# Shaping a nanobody against a Clostridium HNH endonuclease

A tyrosine sits on a helix of the HNH endonuclease from Clostridium, next to a leucine and about one turn from an arginine. This protein, possibly a single domain of it, is the target, and the binder is a 125-residue nanobody.

Target sequence: MDKKCIVCGHPYPEEHHVVYRSQQSAMINCPHNKIPLCYEHHRGNKSPHMDRNLDVKYKREFQERLEYLFSIKECYLEGEVQAILMIQKKDVRKIVKTLCVVIMGDDVGYKREDIIKQAMGGRLYG

Starting nanobody: QVQLVESGGGSVQAGGSLRLSCAASGTILSIDVAGWFRQAPGKEREGVAALFTENGFTYYADSVKGRFTVSLDNAKNTVYLQMNSLKPEDTALYYCAAEILVRLSDGTPKLGIYWGQGTQVTVSA

The predicted pose of the binder on its target:
């Protein structure tokens, strides 16, 4: 395991969830939603928990990543959303159950913008 | 610094095949997501194919499914698009884009999205 704090390079970082459980619980087990931060940068005064601008910065960066991950199609089937986010079936249901559907032949799908907004906890950053 | 360079484009008759390559160079730690996009004259850029390296998931635009295959050679940091049964409507400038973990000059890793400049594919009737 060679992960290091993305701010200072210290070894053995903790995992920080960019989108919090209180914001979207479906994203807690998504690998894309985790960034490595040492104790000081995860829980200290220079952390996203103590610095709103830093919290927003990490959320904007994650949103940009999601925009790329969902950049191939305008609409996605539920199974595609699950595979892209790398989350369990129960969690992808939390993302998509409240979204407007798009008819895709015999299937229903979801607009990428709606998926991203829901994954970000119901709001977009920036 | 990271660069993506596409190659393998050209002219081919309908029904033919081409293999596009996208070589990534620089201080690359990993390629996490690789994608192919295309833009025909007068049209918006559209997605063609994607490969997610973590779970091996691949997926394709409906218009190319069954005819195109995306793959990655991790040892060469090269993404491929095998295009079979080409049609005139496949004519476009093809771009690769990839989410790449790079090592910065101070030794820290950074994940970023990088785009190539494109390679032309022309399919004649």
């Amino acid at each position: 395991m060679d992960k290091k704090c993305i701010v200072c390079g210290h070894p053995y970082p903790e995992e920080h969830h960019v989108v919090y459980r209180s914001q979207q619980s479906a994203m807690i087990n998504c690998p894309h939603n985790k960034i490595p931060l040492c104790y000081e940068h995860h829980r200290g005064n220079k952390s996203p928990h103590m610095d709103r601008n830093l919290d927003v910065k990490y959320k904007r960066e994650f949103q940009e990543r999601l925009e790329y991950l969902f950049s191939i199609k305008e609409c996605y089937l539920e199974g595609e959303v699950q595979a892209i986010l790398m989350i369990q079936k129960k969690d992808v249901r939390k993302i998509v159950k409240t979204l407007c559907v798009v008819i895709m032949g015999d299937d229903v799908g979801y607009k990428r913008e709606d998926i991203i907004k829901q994954a970000m906890g119901g709001r977009l950053y920036g | 610094q990271v660069q993506l360079v596409e190659s393998g484009g050209g002219s081919v008759q309908a029904g033919g095949s081409l293999r596009l390559s996208c070589a990534a160079s620089g201080t690359i730690l990993s390629i996490d997501v690789a994608g192919w996009f295309r833009q025909a004259p007068g049209k918006e850029r559209e997605g063609v194919a994607a490969l997610f390296t973590e779970n091996g998931f691949t997926y394709y635009a409906d218009s190319v499914k069954g005819r195109f295959t995306v793959s990655l050679d991790n040892a060469k940091n090269t993404v491929y698009l095998q295009m079979n049964s080409l049609k005139p409507e496949d004519t476009a400038l093809y771009y690769c884009a990839a989410e790449i973990l790079v090592r910065l000059s101070d030794g820290t890793p950074k994940l970023g999205i990088y785009w190539g400049q494109g390679t032309q594919v022309t399919v004649s009737a």

All structures and binding effects here come from computation, not experiment. Numbering runs sequentially along each chain and follows no antibody scheme. Each candidate makes one substitution in the baseline, the best nanobody so far, which at first has no reliably modelled position on the target.

## 1. I113N

The nanobody's I113, in CDR3, has no dependable contacts to describe. Is the I113N variant predicted to bind more poorly than the baseline?

Yes, more poorly, so isoleucine stays. The placement remains uncertain, and contacts cannot explain the cost of this polar side chain.

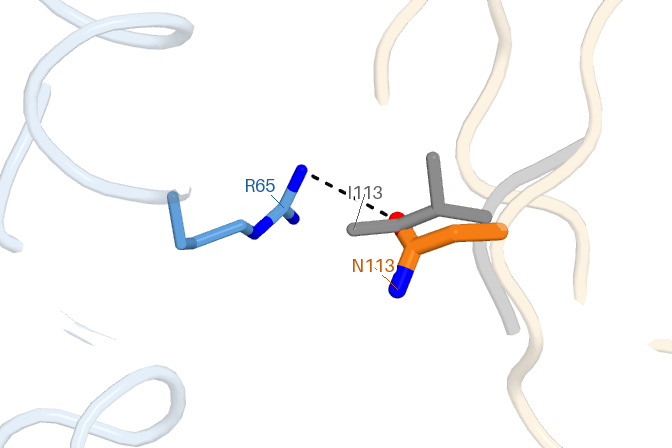
I113N near target R65, with the old binder laid onto the new pose, the old side chain gray, the new one orange and target residues blue. Here and below, any dashes link polar atoms that lie close in one sampled model; only those that persist from model to model count as bonds in the text.

## 2. F57A

F57 lies in the nanobody's CDR2, its partners equally uncertain. Does F57A leave predicted binding better or worse?

Worse, and phenylalanine is retained. No trustworthy pose emerges, though losing the ring may remove useful hydrophobic surface.

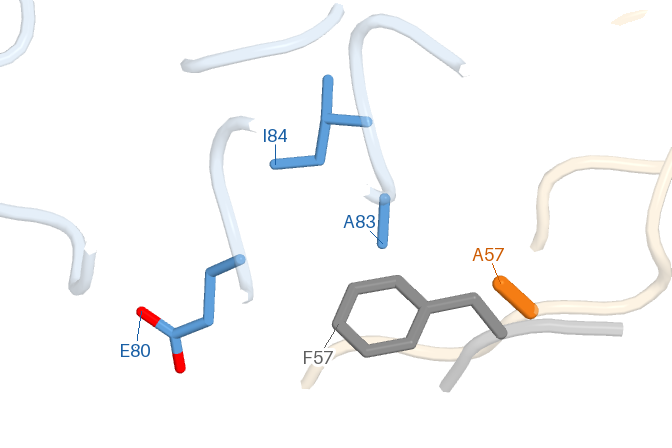
F57A with target E80, A83 and I84.

## 3. L104R

L104 is a CDR3 residue whose contacts cannot be assigned. If the baseline acquires L104R, which way does predicted binding move?

Upward, and this candidate becomes the baseline. The nanobody now has a credible pose, with R104 grazing the target's I6. So light a touch hardly explains the gain; arginine may simply suit an exposed spot better than leucine.

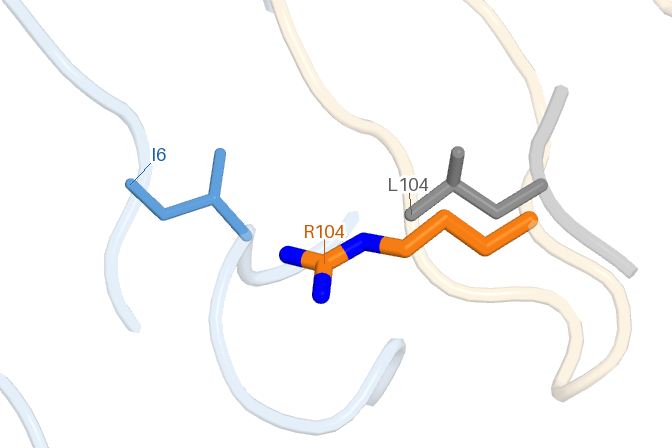
L104R with target I6.

## 4. L101F

The nanobody's L101, in CDR3, makes no consistent contact with the target. Is L101F expected to be a poorer binder?

Yes, so leucine remains. F101 finds no steady partner either, although the nanobody's D32 gains a salt bridge to target R65. The contacts do not account for the decline.

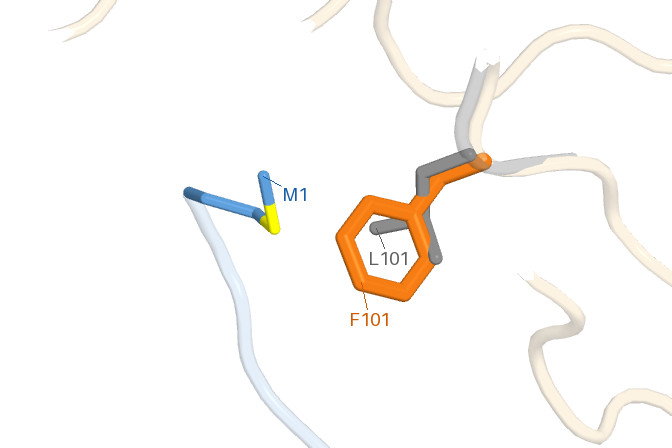
L101F with target M1.

## 5. I113V

In the current baseline, CDR3's I113 rests against the target's tyrosine, Y68. Is modelled binding better or worse with I113V?

Much worse, and the substitution is dropped. The pose becomes unreliable. Since shorter valine and polar asparagine both fall behind, the position probably needs isoleucine's reach as well as its hydrophobicity.

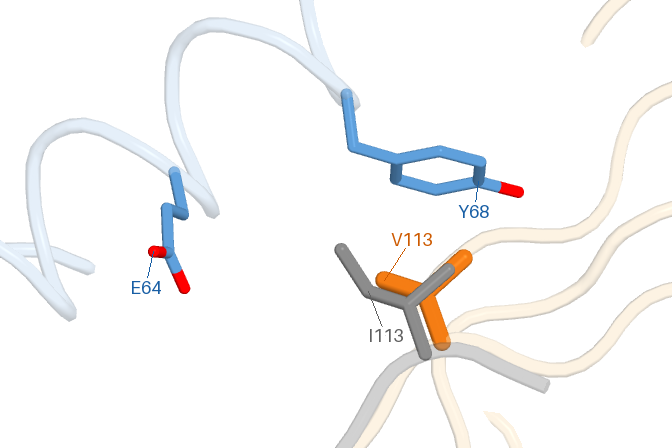
I113V with target E64 and Y68.

## 6. P109D

P109, in the nanobody's CDR3, lies against target I6. Where would P109D send predicted binding?

Sharply upward, and D109 joins the baseline. It only brushes target K4 and I6, but the nanobody's T108 now meets I6, and its V33 gains a backbone hydrogen bond to target Y68. Replacing rigid proline may let the loop resettle, with a negative charge favorably near K4.

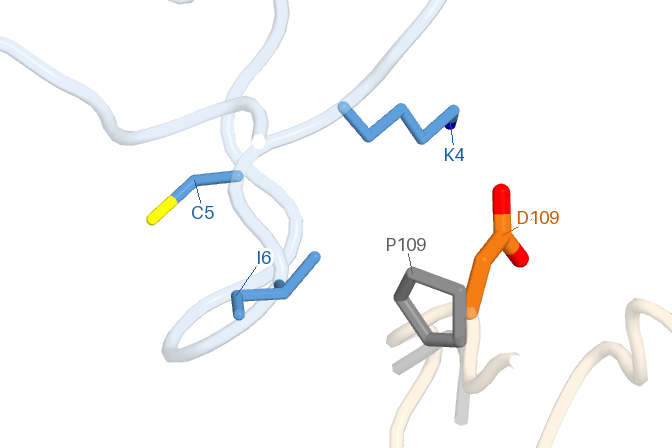
P109D with target K4, C5 and I6.

## 7. D109G

The nanobody's new D109 touches target K4 and I6 only lightly. Does the model make D109G a poorer binder?

Yes, by a wide margin, so aspartate stays. G109 skims I6 alone, and the hydrogen bond from nanobody V33 to target Y68 disappears. Escaping proline is apparently not enough: aspartate may offer a useful charge while leaving the loop less floppy than glycine does.

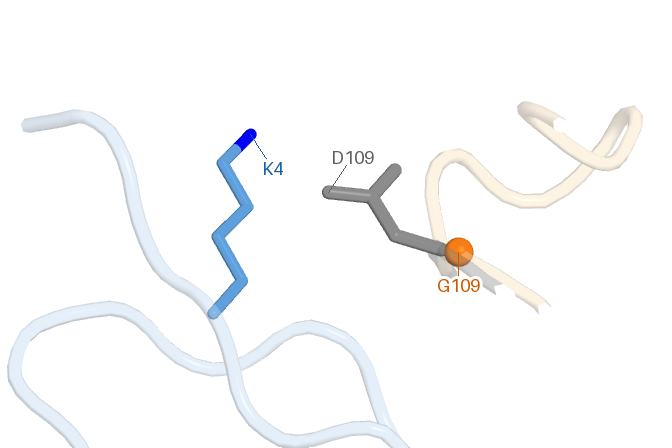
D109G with target K4.

## 8. Y59W

Y59, in CDR2, hydrogen-bonds to the backbone of target L69 and nestles against target I72, Y76 and I84. Would Y59W improve or worsen computed binding?

It worsens it greatly, and tyrosine is kept. The nanobody can no longer be placed with confidence. Tryptophan is bulkier and lacks the hydroxyl, so it likely spoils both the fit and the hydrogen bond.

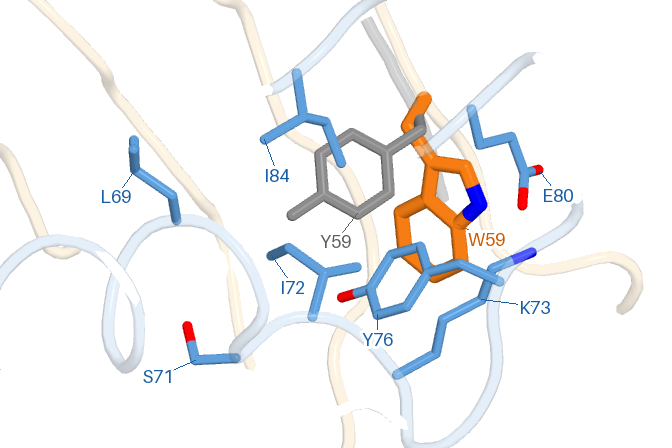
Y59W with target L69, S71, I72, K73, Y76, E80 and I84.

## 9. E99F

CDR3's E99 lies along target R65 and forms a salt bridge with it. With E99F, which direction is binding expected to take?

Steeply downward, so the baseline stands. The pose is again uncertain. A ring can stack on arginine but cannot balance its charge, which suggests that the salt bridge matters.

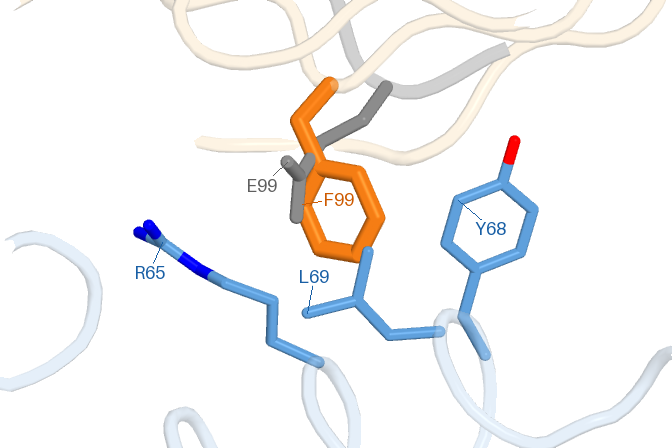
E99F with target R65, Y68 and L69.

## 10. F52L

The nanobody's F52, in CDR2, presses against target L69 and I84. Is the F52L variant a poorer binder in the prediction?

No, it is a far better one and becomes the baseline. L52 keeps the same partners, while target Y68 loses its hydrogen bond with nanobody V33 and its packing with A97, though A97 has a backbone hydrogen bond to it in this design. The contacts alone do not explain the gain, but smaller, flexible leucine may fit these aliphatic side chains more comfortably than a flat ring.

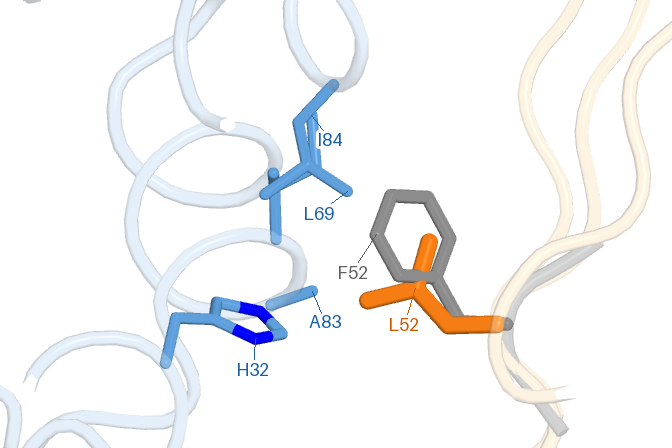
F52L with target H32, L69, A83 and I84.

## 11. G107Y

G107, in CDR3, just reaches target K4 and G9. Does G107Y make for better or worse predicted binding?

Neither; it looks about equal, and glycine stays. Y107 makes the same faint contacts, so the added ring probably finds little to grip.

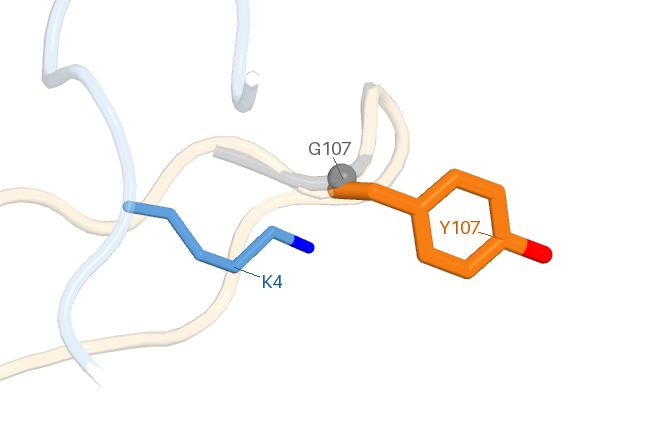
G107Y with target K4.

## 12. V33R

The nanobody's V33, in CDR1, sits against target Y68 and L69. Suppose the baseline takes on V33R: how does modelled binding shift?

Downward, so valine is retained. R33 touches the same residues, but a long, charged side chain likely suits this hydrophobic spot poorly, especially with the target's positive R65 nearby.

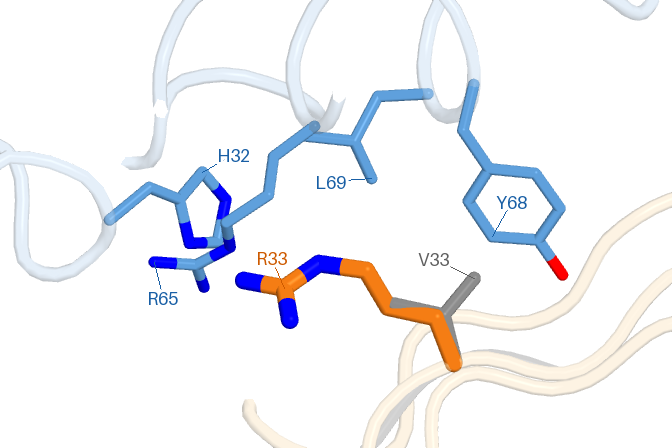
V33R with target H32, R65, Y68 and L69.

## 13. L29I

L29, in CDR1, leans on the target's M1. Should L29I be expected to bind more poorly?

No, about equally, and the baseline is unchanged. I29 touches M1 more lightly, suggesting that close packing here adds little.

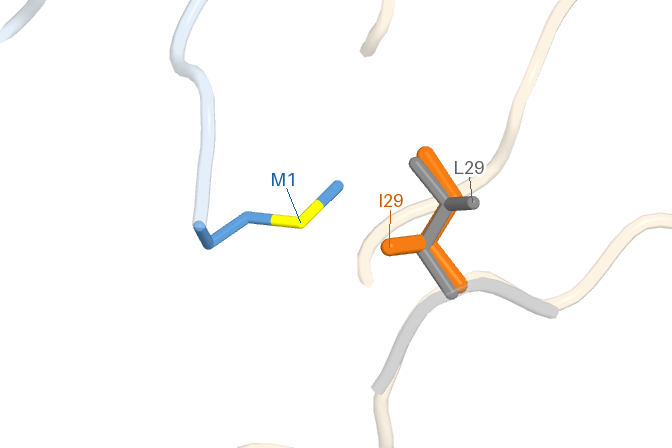
L29I with target M1.

## 14. D32N

The nanobody's D32, also in CDR1, has only a glancing contact with target R65. Is computed binding better or worse after D32N?

It is about the same, and aspartate stays. N32 has no lasting target contact. The lost charge seems dispensable, perhaps because the nanobody's E99 already pairs with R65.

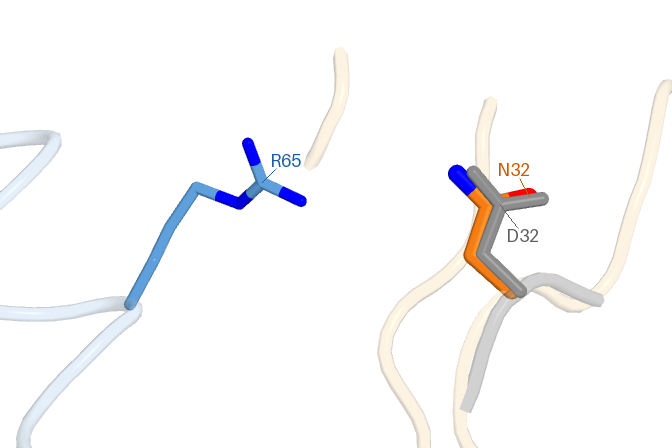
D32N with target R65.

## 15. K110R

K110, in CDR3, makes marginal contact with target E61. Which way would K110R move predicted binding?

Probably nowhere; it stays roughly flat, and lysine is kept. R110 forms a salt bridge with E61 and rests on target I6, but also approaches the target's positive K57. Attraction and repulsion may cancel.

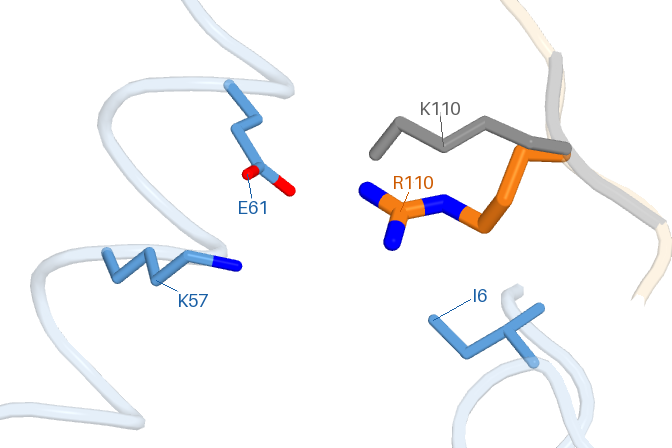
K110R with target I6, K57 and E61.

## What does this target want from a binder?

The best design carries L104R, P109D and F52L. It is predicted to bind far better than the start, with a confidently modelled interface.

Final nanobody: QVQLVESGGGSVQAGGSLRLSCAASGTILSIDVAGWFRQAPGKEREGVAALLTENGFTYYADSVKGRFTVSLDNAKNTVYLQMNSLKPEDTALYYCAAEILVRRSDGTDKLGIYWGQGTQVTVSA

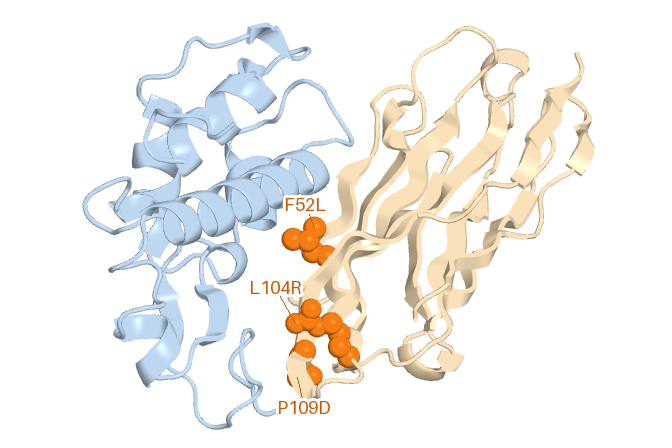
The whole final complex, with the target pale blue, the binder pale orange and the side chains that differ from the start as orange spheres.

The predictions favor snug hydrophobic cover for the target's Y68, L69, I72 and I84. The nanobody surrounds Y68 with V33, framework F37 and I113, whose full length seems necessary. Against L69 and I84, leucine is favored over phenylalanine at 52. Tyrosine at 59 combines packing with a hydrogen bond to the target's backbone, while F57 covers target E80, A83 and I84.

Among polar positions, the predictions favor glutamate at nanobody 99 to pair with target R65, aspartate at 109 near target K4, and arginine over leucine at 104, for less clear reasons. The substitutions tried at 29, 32, 107 and 110 make little difference.

They disfavor shortening I113 or making it polar, stripping the ring from F57, enlarging Y59 or L101, putting arginine at 33, trading E99 for a ring, and using proline or glycine at 109. An added salt bridge does not by itself promise better predicted binding.